Mutational analysis of an antibody Fv designed against a polymer-forming cytoskeletal protein

The target is a polymer-forming cytoskeletal protein from Pseudomonadota, and the binder is an antibody Fv composed of VH and VL.

Target sequence: MSDTPRRRHADRISGSPTFIGDGTTLNGNLDCQGDLVVGGKVVGDCSVCGVVTLSEGGRWEGKLEANNAILAGEVEGTVLIREKLEIRKTARIKGTVQARVIAVAEGAVIDGEMAVTSGAPVVEYQEKRRS

Starting design: VH: EVQLVESGGGLVQPGRSLRLSCAASGFTFSESTMHWVRQVPGKGLEWVSGILSKTGSKGYVKSVKGRFTISRDNAKNSLYLQMNSLRAEDTALYYCVKTHDSIKKNSLTVSWGQGTLVTVSS VL: DIQMTQSPSTLSASVGDRVTITCRASQSVFLFLAWYQQKPGKAPKFLIYKGSNLARGTPSRFSGSGDGTEFSLTISSLQPDDFATYYCLERLKLPHTFGQGTKVEIK

The predicted pose of the binder on its target:
């Protein structure tokens, strides 16, 4: 209610993400300037300037390119992340993964090869599920 | 030490079948991606087929798709290539190859067998 | 399928020479490129992975560079043991594709 309508570069709100909901299949290529949240299925190549979140239950077949990503669903193809990639416990990735920094939760399955462009080791961690 | 020992090669007529085997030891077989790579004597290398470690997903070079079947038996530490409808063009030395991408080390290791020769001629 | 093209096909060099071999991909393979060395009658030897990382046992005179579509293998001071055929391999996706090879011969 008292939210200011004011928008500036320093404001904490940068715009609404694009959503591809559960039950939706997109066949084709996607260029997204902002953030993308996928709970459904994408078959194609994507270039995202912002953050991609692939929800548990989401599926991606093709090339997923973004600045940052959080993956909890399934990917078959190539994941290219310019900065930070987090791979959650439920994620299943078949193919190749490249990012500057990668964190992998225990329980994730990656079947393929990984490249960390920063030269740092992959960070492994235990993810606790919240109810 | 990693060992990969191929067997099952030989001389066969076109249209016939062969089954190649690769016995593996010295590493955790179930965690490695396995491949067949072939080489015509005096020629270059050609990747033929691969099978991923965790999902068991398979890939084939176009010229053999539908004729060759890769499989693995993790309990026996063995890789197989069933080669049906063989052609003269399939004549080559067939290598068993192991690859393993270590997440913790951000590294890739690769080991090759010595190969088994398949000759397809009338 | 990804096409891999090596150049040159054959290279004549003397011990001590700096040698560079190139490999070009028909589409970006990002960093997923490996280099192999093969001597007659032997299985290939793994040299370099992910563009520039030396495999265990690869002498420090070997180096790799590049990403995307253009990659190079350089031997800073050629040794007698380095006369061999060299192959690049893209490892982005199945099916994988080798380059056609570069034979390094004694001049």
């Amino acid at each position: 209610m008292s939210d200011t309508p004011r928008r500036r570069h320093a404001d904490r709100i940068s715009g609404s993400p694009t959503f591809i909901g559960d039950g939706t299949t997109l066949n084709g290529n996607l260029d997204c300037q902002g953030d993308l949240v996928v709970g459904g299925k994408v078959v194609g190549d994507c270039s995202v300037c912002g953050v991609v979140t692939l929800s548990e239950g989401g599926r991606w077949e093709g090339k997923l390119e973004a600045n940052n990503a959080i993956l909890a669903g399934e990917v078959e193809g190539t994941v290219l992340i310019r900065e930070k990639l987090e791979i959650r416990k439920t994620a299943r990735i078949k193919g190749t993964v490249q990012a500057r920094v990668i964190a992998v939760a225990e329980g994730a399955v990656i079947d393929g090869e990984m490249a960390v462009t920063s030269g740092a080791p992959v960070v492994e961690y235990q993810e606790k599920r919240r109810s | 030490e990693v060992q990969l020992v191929e067997s099952g090669g030989g001389l066969v007529q076109p249209g016939r079948s062969l089954r190649l085997s690769c016995a593996a030891s010295g590493f955790t077989f179930s965690e490695s991606t396995m491949h067949w790579v072939r080489q015509v004597p005096g020629k270059g290398l050609e990747w033929v087929s691969g099978i991923l470690s965790k999902t068991g997903s398979k890939g084939y070079v176009k010229s053999v798709k539908g004729r060759f079947t890769i499989s693995r038996d993790n309990a026996k530490n063995s890789l197989y290539l069933q080669m049906n409808s063989l052609r003269a063009e399939d004549t080559a030395l067939y290598y068993c190859v192991k690859t393993h991408d270590s997440i913790k080390k951000n590294s890739l290791t690769v080991s090759w067998g010595q190969g088994t020769l398949v000759t397809v001629s009338s | 399928d990804i096409q891999m093209t090596q150049s040159p096909s054959t290279l004549s060099a003397s011990v001590g020479d700096r040698v560079t071999i190139t490999c070009r991909a028909s589409q970006s393979v990002f960093l997923f490129l490996a280099w192999y060395q093969q001597k007659p009658g032997k299985a290939p030897k793994f040299l370099i992975y992910k563009g520039s990382n030396l495999a265990r046992g690869t002498p420090s005179r070997f180096s790799g560079s590049g990403d995307g579509t253009e990659f190079s293998l350089t031997i800073s001071s050629l040794q007698p043991d380095d006369f061999a055929t060299y192959y690049c391999l893209e490892r982005l996706k199945l099916p994988h594709t080798f380059g056609q090879g570069t034979k390094v011969e004694i001049k």

The site consists mainly of β-strands. Target residues V109 to V116 present the acidic D111 and E113 alongside the nonpolar M114 and A115, while neighbouring strands contribute K94, T96, Q98, T78 and L80. All structures and binding effects described here come from computational prediction, and none is an experimental result.

Antibody residues are numbered sequentially along each chain. Each variant is compared with the parent sequence, the best design so far, which is initially the starting design.

1. VL F30->Y, L31->Y and F32->G together are predicted to impair binding severely. In the parent, these CDR-L1 residues cover a broad patch: F30 rests on target T78 and L80, L31 hydrogen-bonds through its backbone to Q98, and F32 spans T96, Q98 and E113 to A115. The variant cannot be placed reliably on the target. Losing the F32 ring is a plausible cause, although either tyrosine may contribute.

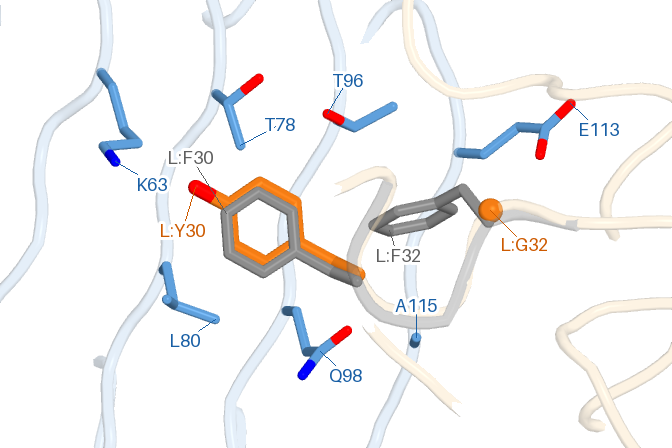
VL F30->Y and F32->G, overlaid on the parent pose near target T78, L80, T96 and E113, with old side chains in gray, new ones in orange and target residues in blue. Only one of the repeated predictions is pictured each time, with dashes for its possible hydrogen bonds; the text follows the consensus of the predictions, so the two can differ.

2. With VL F30->P and F32->Y, predicted binding is greatly reduced. Again no dependable pose emerges. Proline removes the ring lying against target T78 and L80 and constrains the loop, while tyrosine adds a hydroxyl to a closely surrounded position. Either could disturb CDR-L1.

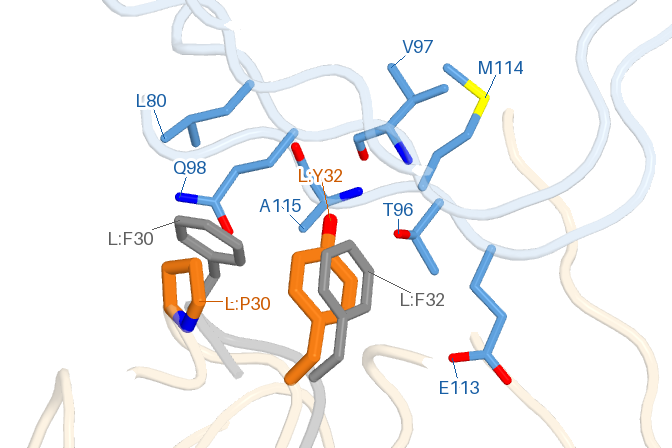
VL F30->P and F32->Y, overlaid on the parent pose near target L80, T96, Q98 and M114.

3. VH N106->Q and L108->M, both in CDR-H3, are predicted to improve binding. N106 lies against target V116, whereas the longer glutamine reaches a target loop, hydrogen-bonding to the A120 backbone and touching P121. M108 keeps the leucine's contact with E113, and an unfavorable approach between VH D101 and target E113 disappears. The benefit cannot be assigned to either mutation alone, and both enter the parent sequence.

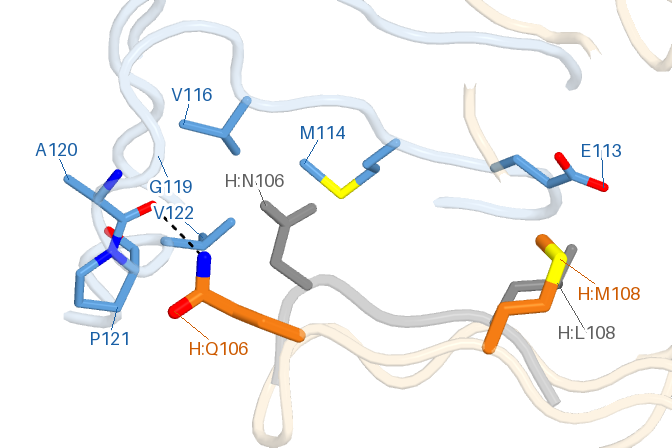
VH N106->Q and L108->M beside target E113, V116, A120 and P121.

4. Predicted binding is improved by VH D101->F alone. The CDR-H3 aspartate sits against target E113 and hydrogen-bonds to the M114 backbone. Phenylalanine gives up that bond but lies across both residues, and VH I103 and Q106 gain contacts with target I110 and M114, respectively. A neutral ring probably suits the methionine and the aliphatic stem of the glutamate better than another carboxylate does. F101 is carried forward.

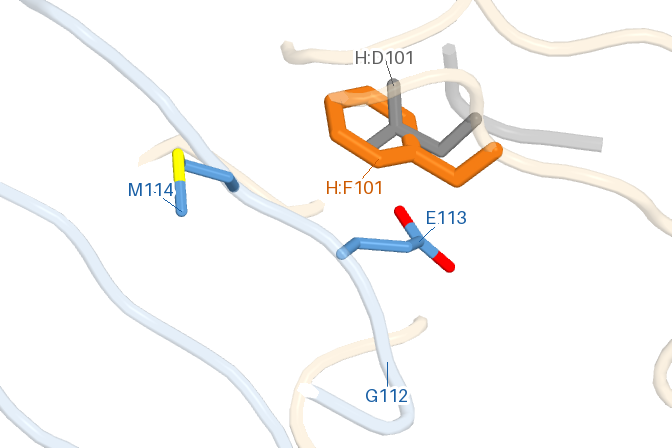
VH D101->F beside target G112, E113 and M114.

5. The pair VH L52->N and I103->T causes a large fall in predicted binding. In CDR-H2, N52 still touches target D111, as the leucine does. In CDR-H3, however, threonine trades the isoleucine's contacts with target I110 and V122 for one with M114. Both mutations make a hydrophobic side chain polar, so poorer nonpolar burial is a reasonable inference.

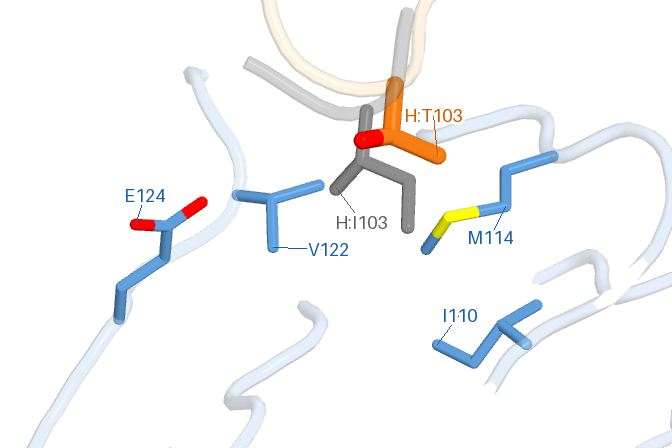
VH I103->T among target I110, M114, V122 and E124.

6. Combining VH T33->W and S57->M with VL L31->D is predicted to impair binding strongly. In the parent, T33 only grazes target D111, S57 grazes E76 and K94, and L31 lies against Q98. No reliable complex is obtained for the variant. The larger VH side chains may lack room, or the new charge in VL may be poorly accommodated.

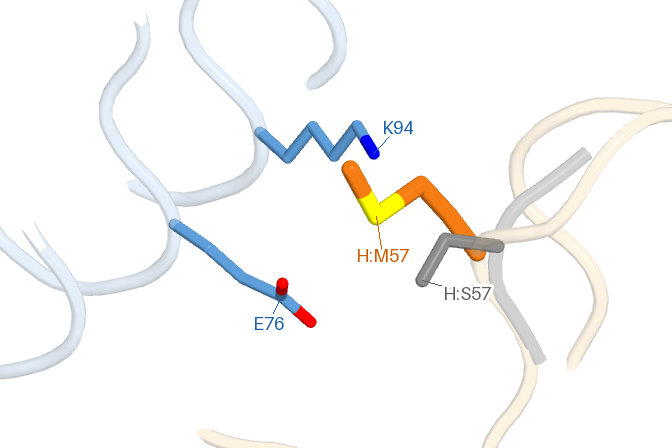
VH S57->M, overlaid on the parent pose near target E76 and K94.

7. For VH K54->R with VL F32->I, predicted binding is sharply reduced. K54 hydrogen-bonds to the target I110 backbone and, through its own backbone, to D111. Arginine instead lies beside the like-charged target R92 and K94. VH T55 also loses its hydrogen bonds to D111, and new ones from VH T33 and S57 evidently do not compensate. I32 retains only T96 from the phenylalanine's broad footprint, so both chains suffer.

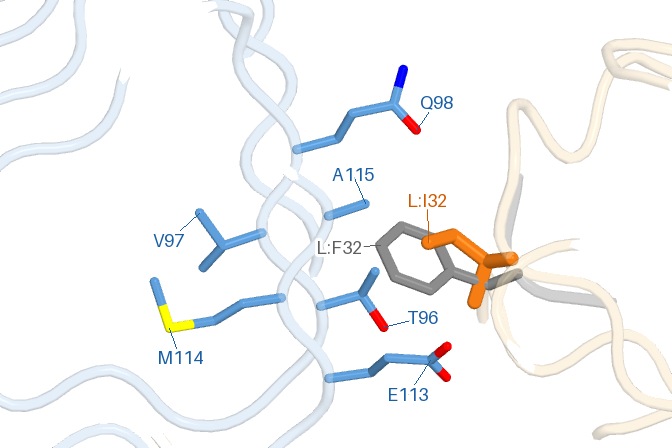
VL F32->I beside target T96, Q98, E113, M114 and A115.

8. The single mutation VH F101->L is predicted to impair binding greatly. Leucine touches target G112 and E113 but no longer M114. VH Q106 and VL F32 also lose M114, and VH M108 loses E113. Hydrophobicity alone therefore seems insufficient here, and the larger, flat ring may support the surrounding contacts.

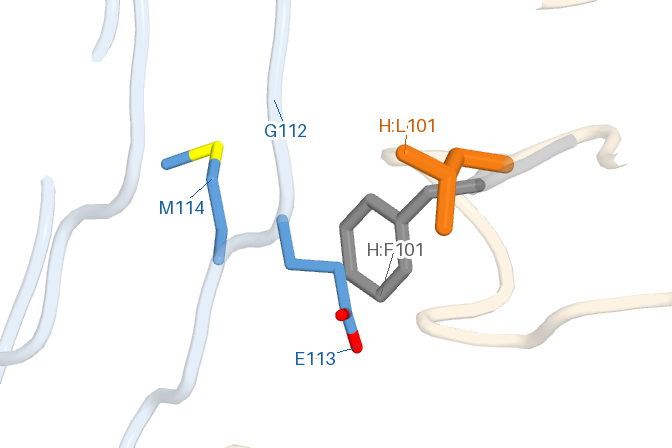
VH F101->L beside target G112, E113 and M114.

9. VL F30->G, L92->F and L94->F jointly improve predicted binding. Glycine relinquishes the contacts that F30 makes in the parent with target K63, T78 and L80. F92, in CDR-L3, takes over this same patch while preserving the backbone hydrogen bond to T96, and F94 makes no persistent contact. Elsewhere, VH S57 gains a hydrogen bond to target E76 and VL F32 reaches V97. The patch apparently accepts a ring from either loop, although no mutation is isolated. All three join the parent sequence.

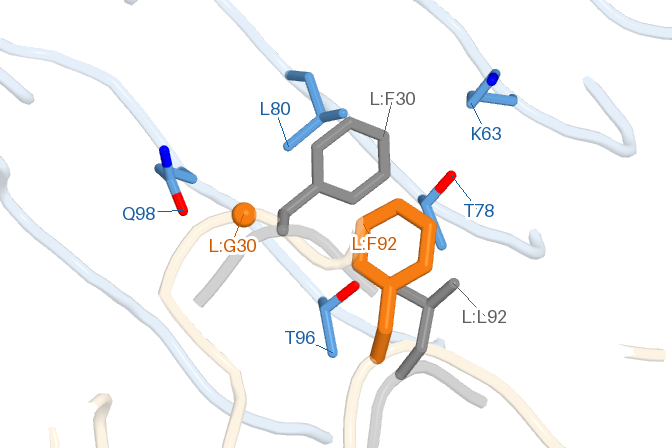
VL L92->F and F30->G beside target K63, T78, L80 and T96.

10. Predicted binding is reduced by VH F101->L together with VL K50->R. Arginine preserves the CDR-L2 lysine's charge and its contact with target A115, but L101 again keeps E113 and loses M114. The loss is milder than in variant 8, though the parents differ, so arginine cannot be credited with a rescue.

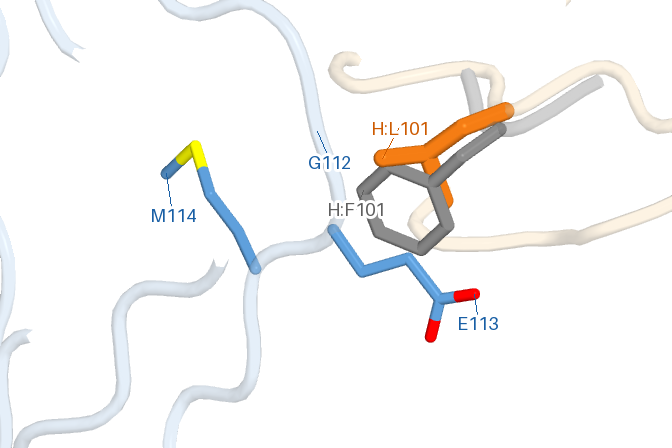
VH F101->L near target G112, E113 and M114.

11. VH I103->V with VL R91->Y is predicted to impair binding substantially. The shorter valine touches target M114 and V122 but, like threonine earlier, misses I110. Tyrosine remains against E113 yet cannot reproduce the salt bridge made by the CDR-L3 arginine. Leaving this glutamate without its partner is probably costly, although the valine may share responsibility.

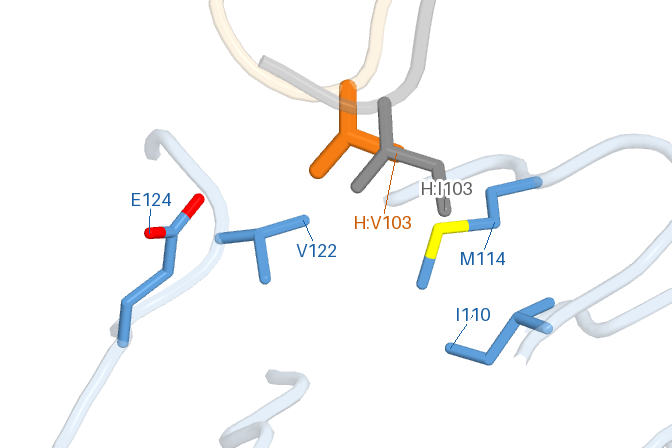
VH I103->V among target I110, M114, V122 and E124.

12. On its own, VL K50->D greatly reduces predicted binding. Lysine rests on target A115, whereas aspartate only brushes M114 and A115, and VH Q106 shifts from M114 to P121. These modest changes do not fully explain the loss. Reversing a charge near a strand that carries E113 may add an electrostatic penalty.

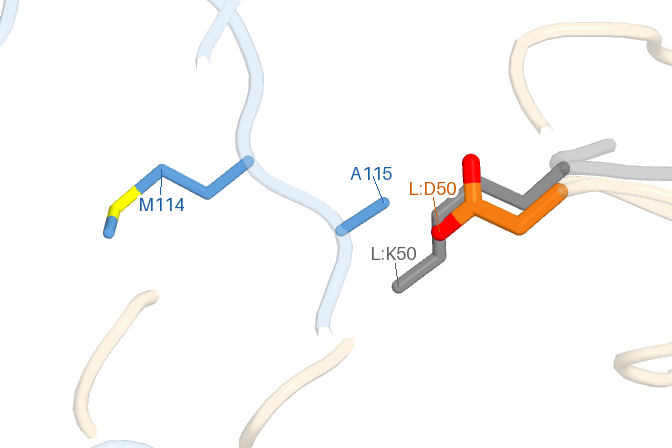
VL K50->D beside target M114 and A115.

13. When VH F101->L accompanies VL L31->Q and F32->I, predicted binding is much reduced. Q31 keeps the backbone hydrogen bond to target Q98 and moves from A115 toward T117. L101 retains E113 and M114 in this case, but I32 loses V97, Q98 and M114. Two central rings are removed at once, and the smaller replacements probably fill the interface less well.

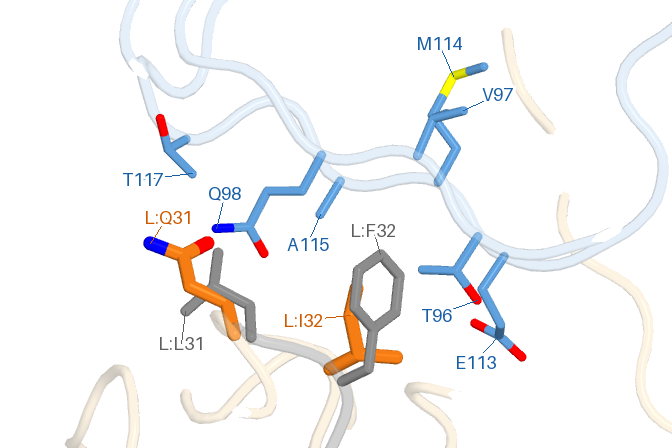
VL F32->I and L31->Q beside target T96, Q98, M114, A115 and T117.

14. VH F101->N with VL G30->D and L31->Y is predicted to impair binding severely. The variant has no trustworthy pose, so its contacts cannot be compared. Asparagine removes the ring covering target E113 and M114, aspartate places a charge near Q98, and tyrosine adds bulk beside A115. Any of these could contribute.

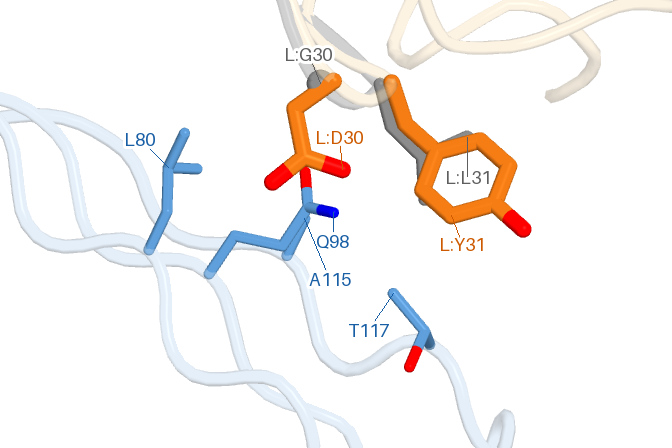
VL L31->Y and G30->D, overlaid on the parent pose near target L80, Q98, A115 and T117.

The best design overall is variant 9, which carries VH D101->F, N106->Q and L108->M with VL F30->G, L92->F and L94->F. Its interface is modelled with confidence, and predicted binding is greatly improved over the starting design.

Final design: VH: EVQLVESGGGLVQPGRSLRLSCAASGFTFSESTMHWVRQVPGKGLEWVSGILSKTGSKGYVKSVKGRFTISRDNAKNSLYLQMNSLRAEDTALYYCVKTHFSIKKQSMTVSWGQGTLVTVSS VL: DIQMTQSPSTLSASVGDRVTITCRASQSVGLFLAWYQQKPGKAPKFLIYKGSNLARGTPSRFSGSGDGTEFSLTISSLQPDDFATYYCLERFKFPHTFGQGTKVEIK

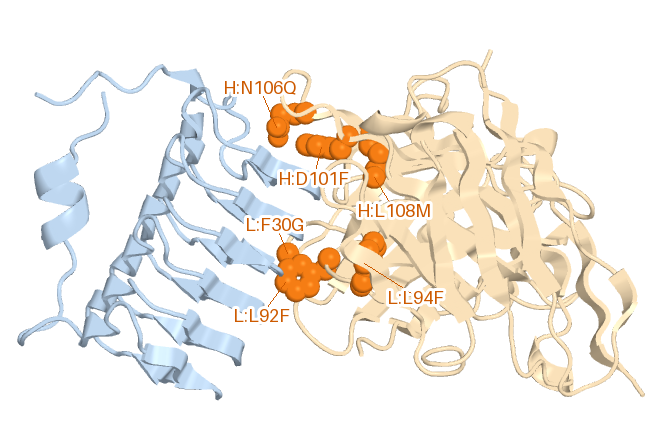
The final complex, with the target in pale blue, the binder in pale orange and side chains that differ from the start as orange spheres.

The predictions favor a binder that covers the target strands with aromatic rings: VH F101 over E113 and M114, VL F32 between T96 and A115, and VL F92, paired with glycine at VL 30, over K63, T78 and L80. The evidence is most direct for F101, which outperforms both aspartate and leucine as a single change. VH I103 adds nonpolar contact with target I110 and M114, while VH Q106 and M108 flank M114 and E113.

The favored polar framework comprises hydrogen bonds from VH S53, K54 and T55 to target D111, a salt bridge from VL R91 to E113, and backbone hydrogen bonds from VL L31 and F92 to Q98 and T96. The predictions argue against aspartate at VL 50 or VH 101 and against shrinking the VH 101 ring. Less certainly, because these mutations occur only in combination, they also disfavor replacing VL L31, F32 or R91, shortening VH I103, and placing arginine at VH 54 beside the target's basic residues.